The target is a HIT domain-containing protein from the Terrabacteria group, or possibly one domain of it: MFSSQPFDMDAYEKRSKGPCFICEMLAGNPDYHHHLIYEDQTTVAFLNTYPTVYGYVLVAPREHREQATGDFTLEDYLVLQRLIYQISEALRQVLPTERVYILTLGSQQANRHVHWHIVPLPPGVPYEQQQTAVLDISRGMLSIADEEMAVLAQTIRQAMDPHAAPHSGGMLG

The starting binder is a 115-residue nanobody: QLQLVESGGGLVQAGGSMRLSCAASRNVEYEFMGWHRQAPGKQRELVAKILNTLIVYADSVKGRFTISRDNTKNTVYLQMNSLKVEDTAVYYCAAENPLTREDYWGQGTQVTVSS

Predicted structure:
Amino acid sequence: MFSSQPFDMDAYEKRSKGPCFICEMLAGNPDYHHHLIYEDQTTVAFLNTYPTVYGYVLVAPREHREQATGDFTLEDYLVLQRLIYQISEALRQVLPTERVYILTLGSQQANRHVHWHIVPLPPGVPYEQQQTAVLDISRGMLSIADEEMAVLAQTIRQAMDPHAAPHSGGMLG
Amino acid sequence: QLQLVESGGGLVQAGGSMRLSCAASRNVEYEFMGWHRQAPGKQRELVAKILNTLIVYADSVKGRFTISRDNTKNTVYLQMNSLKVEDTAVYYCAAENPLTREDYWGQGTQVTVSS
Repeated sequence: MFSSQPFDMDAYEKRSKGPCFICEMLAGNPDYHHHLIYEDQTTVAFLNTYPTVYGYVLVAPREHREQATGDFTLEDYLVLQRLIYQISEALRQVLPTERVYILTLGSQQANRHVHWHIVPLPPGVPYEQQQTAVLDISRGMLSIADEEMAVLAQTIRQAMDPHAAPHSGGMLG
Repeated sequence: QLQLVESGGGLVQAGGSMRLSCAASRNVEYEFMGWHRQAPGKQRELVAKILNTLIVYADSVKGRFTISRDNTKNTVYLQMNSLKVEDTAVYYCAAENPLTREDYWGQGTQVTVSS
């Protein structure tokens, strides 16, 4: 059973005035704990703690950068985009997905650390609502048990493994 | 509207096996399908649920229970092996839509494990 909780704008605004949530997560601050999917020396992918859609993933550079693309070399940008591709394909294998939305938005304060939203839109959303289903926090946030979030992160990570059994039996590059 | 009909419950000795089935009245390919259970005096708890390739088990049943689904029959199955007395409960089939956040429940089927 999925519970939904209203988005608490006052709590969000208070946290947004604090330190960078991605840097705090990477530093091991327990107040900023996220379930990681992938991590290397330059990039990280992790589950969103404010999901409007099940399977909502964030991808970011580890280094605090604020501008896409202005704070990247072409090579650093392409490394990040490769991870975004791999996350997107893993999501399509794990979850029923009509479309993957991939976006990055400018933000302020604690959210200035640039990150990409990788969101697997499920089938059956009316055409006129598809983009707002992803972005509209007025629909509330999914409340997902921590243990389930851990299983979800592990399942996505396993789907990224090049030795994982393919969905359709096809080869992935 | 969605109707869920469970079958397969009953009495079994500890160490035995049992298979539960749940038939849905429509296509449920895009919903979580799964099983919850409620023992006397306890709250209903998740046992297992499945969506596409994502499978979630309660820790207490990992390695003993296996969930699967057949989308062509709109049916989800729970294979319960190495049953224990503490598995005694009413088992409810559930369909959960994470997008609409709507839940549908079956009537429940009693599973009783005797020592």

Numbering is sequential along each chain and follows no antibody scheme. All structures are modeled, and the effects on binding are estimates that no experiment has tested.

The site has two main parts. The nanobody's CDR2 lies against target Q93 to P96, Y54 and a helix bearing E148, which forms a salt bridge with binder K49. CDR3 meets the target's N-terminus (M1, F2 and S4) and the surface around P122 and R139. From CDR1, Y30 touches target P96 and P123, and F32 touches target F2 and Y54.

## Mutant 1: L54W and P98F

Together, L54W and P98F are predicted to weaken binding, so the starting design stays. In CDR2, W54 keeps target Y54 and L152 but trades T155 for E148. In CDR3, F98 leaves target F2 and reaches V53 and P122, while binder R101 loses its hydrogen bond to target S4. The bulky rings may displace contacts more than they add to them.

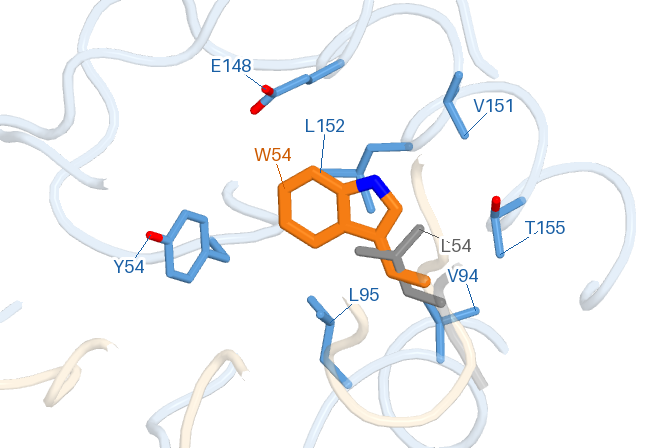
L54W near target Y54, E148, L152 and T155, with the old side chain gray, the new one orange and target residues blue. Each close-up shows one of several predicted models, with close polar atoms joined by dashes; only those that persist from model to model count as bonds in the text.

## Mutant 2: E96Q and D103E

The CDR3 swaps E96Q and D103E are expected to help, and both are carried forward. Q96 still rests against target M1 and F2, but its hydrogen bond moves from the backbone of M1 to that of F2. Binder H36 now bonds to the target M1 backbone, and E103 touches M1 as D103 did. A neutral amide may be easier to bury here than a carboxylate, although neither swap is tested alone.

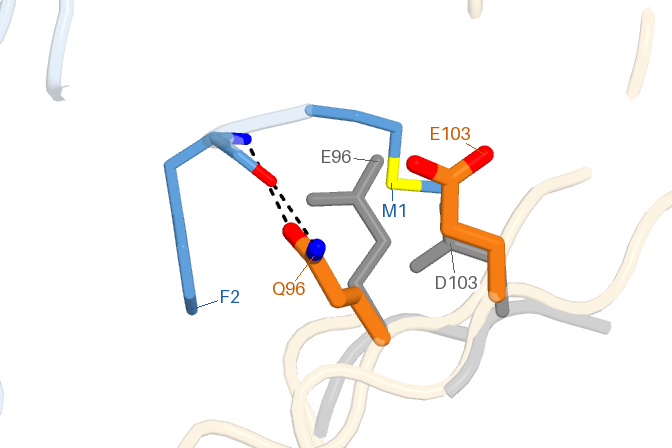
E96Q and D103E beside target M1 and F2.

## Mutant 3: T53L and R101V

Combining T53L with R101V is predicted to stabilize the complex, making this the best design so far. In CDR2, L53 keeps the main-chain hydrogen bond with target V94 and replaces a bond to the Q93 backbone with packing against both residues. In CDR3, V101 gives up the arginine's hydrogen bonds but still touches target F2 and S4, and no longer places a positive charge near target R139. Better packing, reduced repulsion or both could account for the gain.

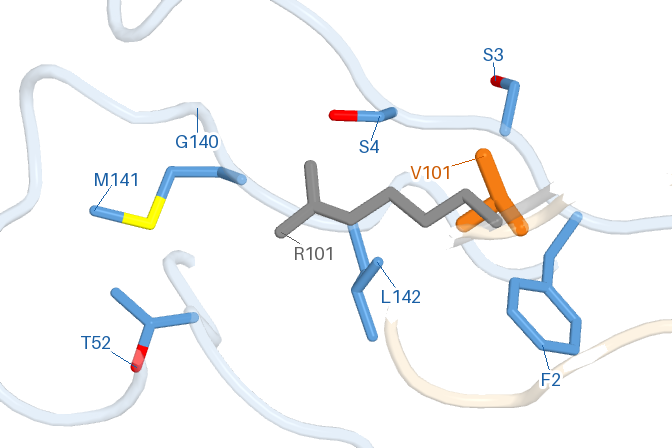
R101V among target F2, S4, T52 and L142.

## Mutant 4: N52V and Q96I

N52V with Q96I is predicted to impair binding severely and is discarded. V52 adds target V94 to its CDR2 contacts with L95 and P96. I96, however, loses target M1, and its side chain cannot hydrogen-bond to the F2 backbone. Binder E103 also leaves M1, and K49 stops packing against target E148, suggesting a wider loosening.

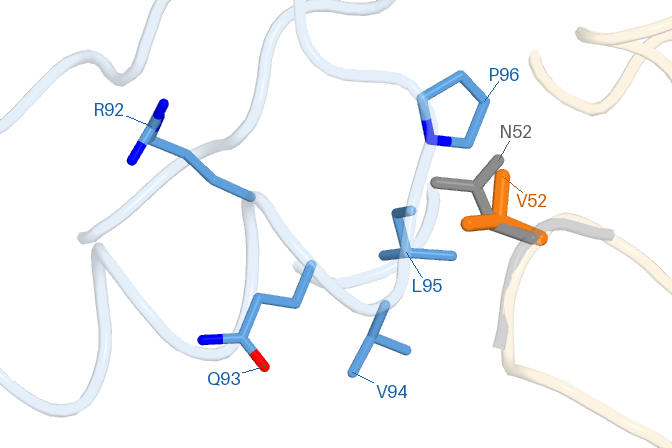
N52V against target V94, L95 and P96.

## Mutant 5: L54F and A95K

The pair L54F and A95K is expected to hurt, and neither is kept. F54 meets the same target residues as leucine (Y54, V151 and L152), while K95 in CDR3, like alanine, only grazes target M1. Nearby, binder V56 shifts from target V151 to E148. These contacts offer no clear explanation.

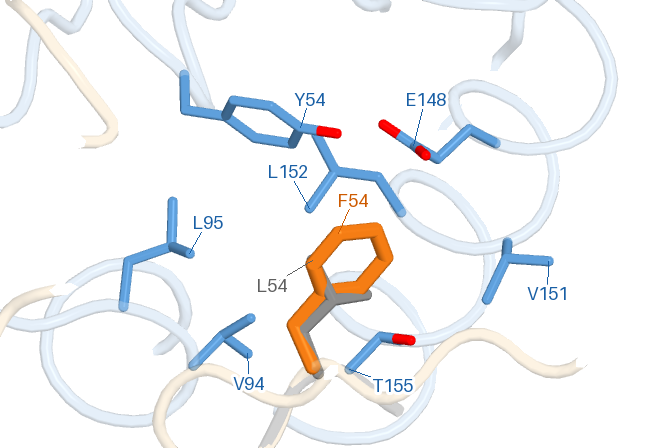
L54F beside target Y54, V151 and L152.

## Mutant 6: L54F and P98N

Pairing L54F with P98N is predicted to be deleterious, leaving the best design so far unchanged. F54 adds target E148. N98 reaches target P122, where the proline had only marginal contacts elsewhere, but binder L99 loses P122. The ring may fit poorly, or the proline may help shape CDR3.

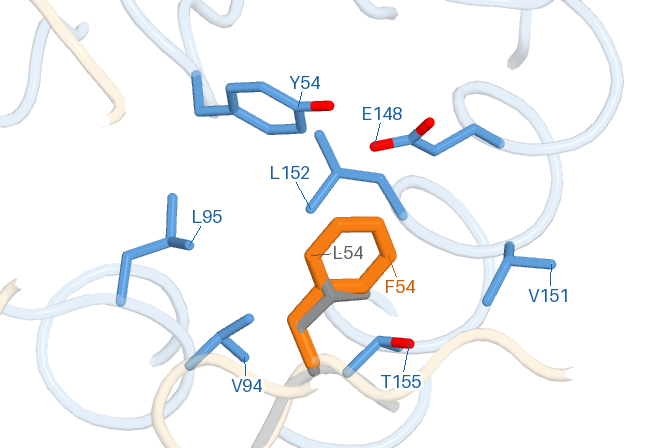
L54F with target Y54, E148, V151 and L152.

## Mutant 7: L51M and Q96I

L51M and Q96I are predicted to destabilize the complex greatly and are dropped. In CDR2, M51 keeps target P96 and gains Y54. I96 again lacks the bond to the target F2 backbone, and binder positions 96, 103 and 105 all lose target M1. The resemblance to mutant 4 points toward the shared Q96I.

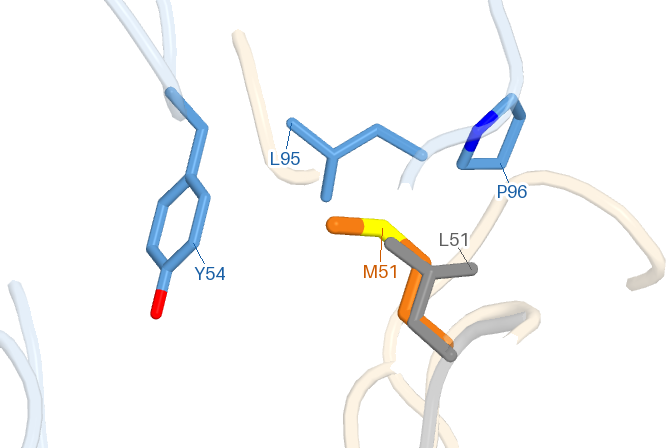
L51M near target Y54, L95 and P96.

## Mutant 8: L51K and A94S

With L51K and A94S, binding is predicted to weaken sharply, and the mutant is set aside. Beforehand, L51 lies against target P96 and A94 in CDR3 scarcely reaches target M1. The mutant cannot be placed reliably on the target, so its contacts are unknown. A charge beside the nonpolar proline is one possible cause.

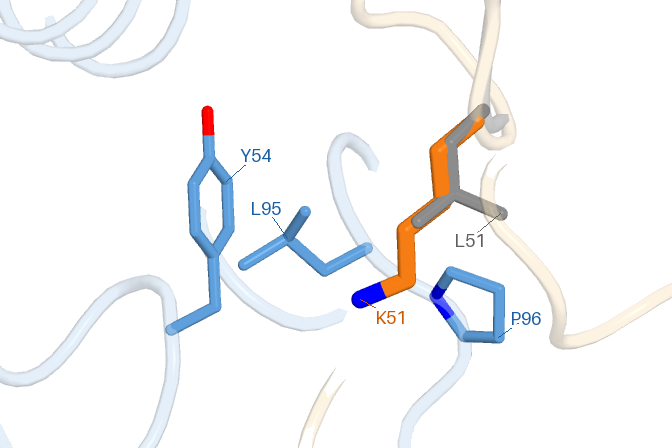
L51K with target Y54, L95 and P96.

## Mutant 9: Q96E and P98Q

Q96E plus P98Q is expected to hurt badly and is not retained. E96 preserves the glutamine's contacts, including the bond to the target F2 backbone, and Q98 gains target P122. Elsewhere, packing is lost between K49 and target E148 and between framework W105 and target M1. The restored charge or the missing proline may be responsible.

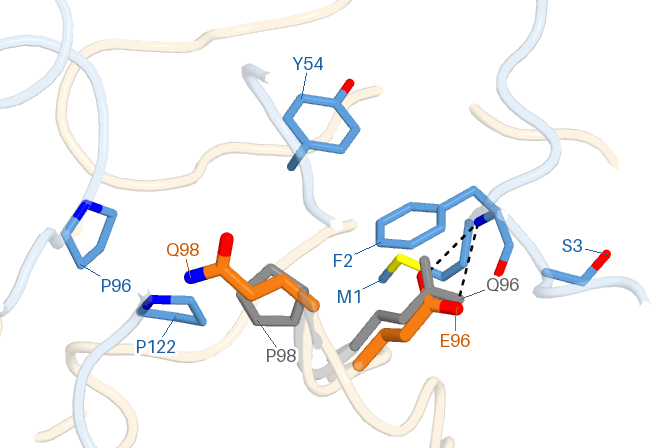
Q96E and P98Q near target M1, F2, Y54 and P122.

## Mutant 10: N52L and E103F

The swaps N52L and E103F are predicted to be strongly deleterious and are rejected. L52 adds target Q93 and V94 to L95 and P96, and F103 touches target M1 as the glutamate did. The contacts do not explain the loss, which shows that more hydrophobic contact need not improve a prediction.

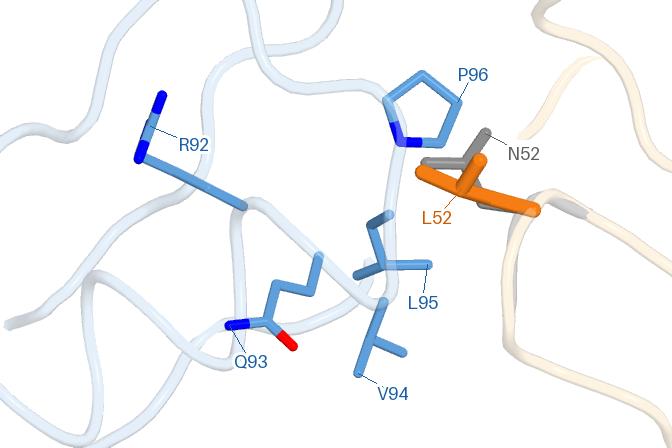
N52L along target Q93, V94, L95 and P96.

## Mutant 11: N52V and Q96L

N52V combined with Q96L is predicted to impair binding, so neither is adopted. V52 again gains target V94, while L96 loses target M1 and the bond to the F2 backbone. The penalty is milder than in mutant 4, which differs only at position 96, so leucine seems better tolerated than β-branched isoleucine.

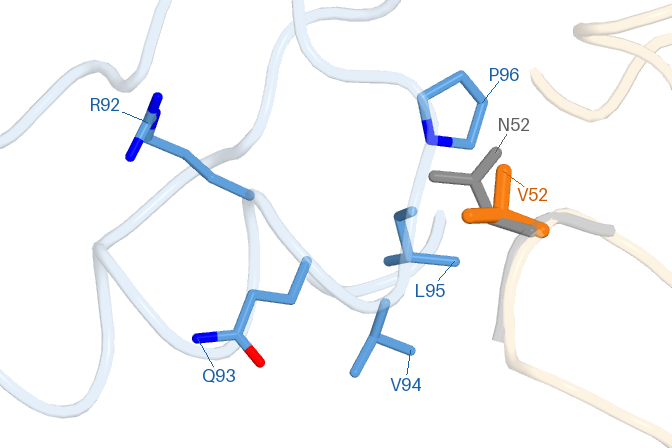
N52V beside target V94, L95 and P96.

## Mutant 12: Y30N and Q96K

Introducing Y30N and Q96K is predicted to destabilize the complex markedly, and the pair is discarded. In CDR1, N30 keeps the tyrosine's contacts with target P96 and P123. K96 loses target M1 and F2 and merely brushes S3, and binder V101 also leaves F2. Disruption at the target's N-terminus is the likelier cause.

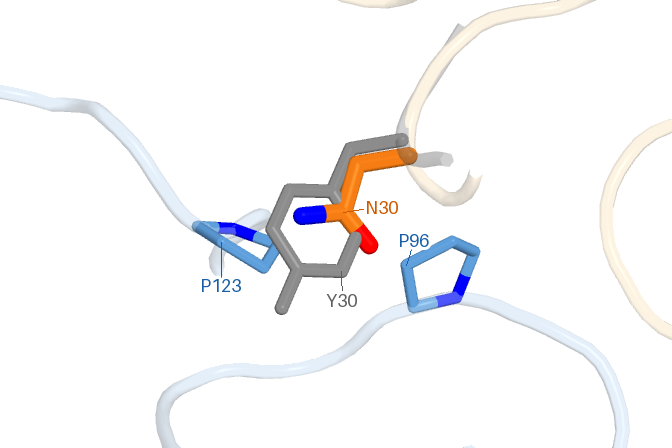
Y30N next to target P96 and P123.

## Mutant 13: Y30N and N97D

Y30N with N97D is predicted to be neutral, so mutant 3 remains the best design so far. N30 again contacts target P96 and P123, and CDR3 position 97 only skims target F2 with either side chain. Unless the swaps offset each other, the aromatic ring at position 30 appears dispensable.

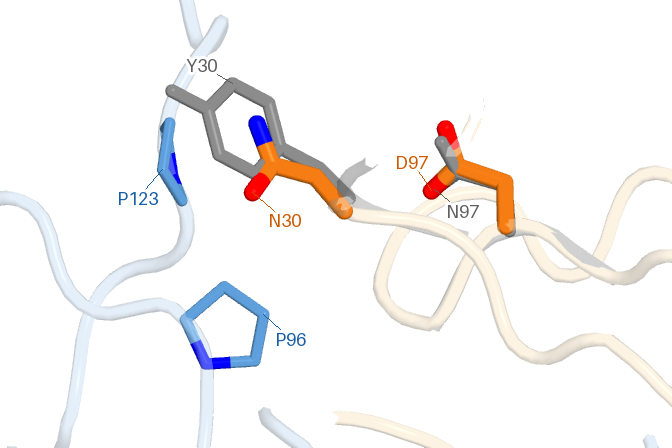
Y30N and N97D, with target P96 and P123.

## Mutant 14: Q96E and V101L

For Q96E and V101L, the prediction is much weaker binding, and both are dropped. L101 adds target L142 to F2 and S4, but E96 loses the bond to the target F2 backbone and K49 its packing against target E148. Since E96 keeps that bond in mutant 9 and also fares poorly, its charge may matter more than the bond itself.

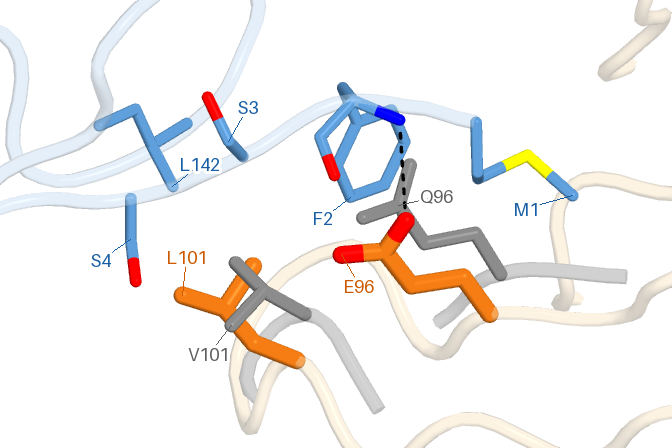
V101L and Q96E among target M1, F2, S4 and L142.

## Mutant 15: Y30N and L99W

Y30N and L99W are predicted to strengthen binding, and both enter the best design so far. In CDR3, W99 retains target P122 and V125, adds packing against R139, and forms hydrogen bonds to Q129 and, through its own backbone, to R139. An indole offers both a broad face and a hydrogen-bond donor, which suits this mixed surface. N30 keeps the same partners and appeared neutral in mutant 13, so the tryptophan is the probable contributor, though it is not tested alone.

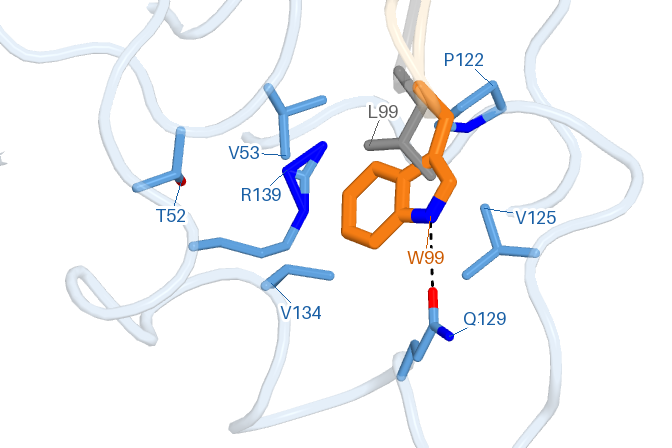
L99W among target P122, V125, Q129 and R139.

## Mutant 16: F32T and W99F

F32T together with W99F is expected to hurt and is not carried forward. T32 in CDR1 makes no lasting contact, whereas the phenylalanine lay against target F2 and Y54. F99 keeps most of the tryptophan's contacts and adds target A133, but cannot hydrogen-bond to Q129. Either loss could matter.

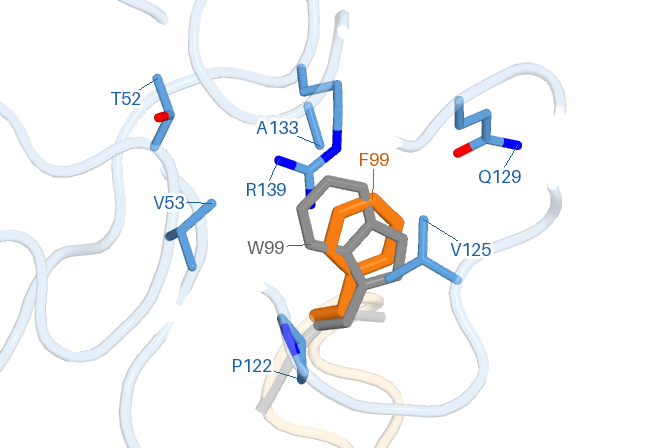
W99F near target P122, Q129, A133 and R139.

## Mutant 17: K49N and W99L

K49N and W99L are predicted to impair binding greatly, and neither is kept. In CDR2, the short, neutral N49 loses the salt bridge to target E148 and finds no stable partner. L99 holds target P122 and V125 but gives up Q129 and R139. Both parts of the site thus lose polar contacts, and their shares of the penalty cannot be separated.

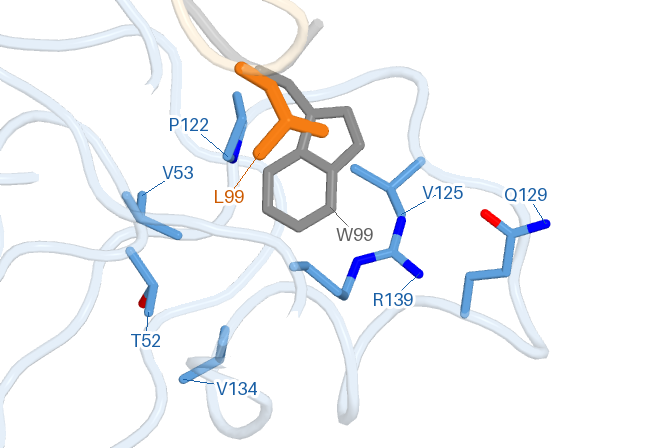
W99L beside target P122, V125, Q129 and R139.

## The final design and the target's preferences

Mutant 15 is the best design overall. It carries Y30N, T53L, E96Q, L99W, R101V and D103E, which together are predicted to improve binding greatly over the start.

Its sequence is: QLQLVESGGGLVQAGGSMRLSCAASRNVENEFMGWHRQAPGKQRELVAKILNLLIVYADSVKGRFTISRDNTKNTVYLQMNSLKVEDTAVYYCAAQNPWTVEEYWGQGTQVTVSS

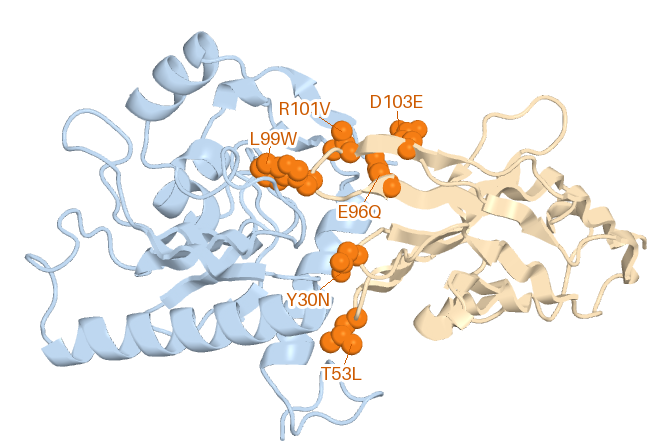
The final complex, with the target pale blue, the binder pale orange and side chains that differ from the start as orange spheres.

Because the swaps come in pairs, preferences at single positions are inferences. In CDR3, the predictions most consistently favor a neutral glutamine at 96, bonded to the target F2 backbone. They also favor tryptophan at 99, reaching target P122, V125, Q129 and R139, and a small nonpolar residue at 101 in place of a positive charge near target R139. Binder E103 and W105 cover target M1.

In CDR2, the favored arrangement has K49 paired with target E148, leucines at 51 and 53 flanking N52 along target Q93 to P96, and leucine at 54 against target Y54, V151 and L152. In CDR1, it retains an aromatic residue at 32 against target F2 and Y54, while position 30 accepts tyrosine or asparagine.

The predictions argue against charged or aliphatic residues at 96, aromatic rings at 54 and replacing P98. Less directly, they disfavor lysine at 51 and hydrophobic residues at 52 or 103, even where the mutant gains contacts.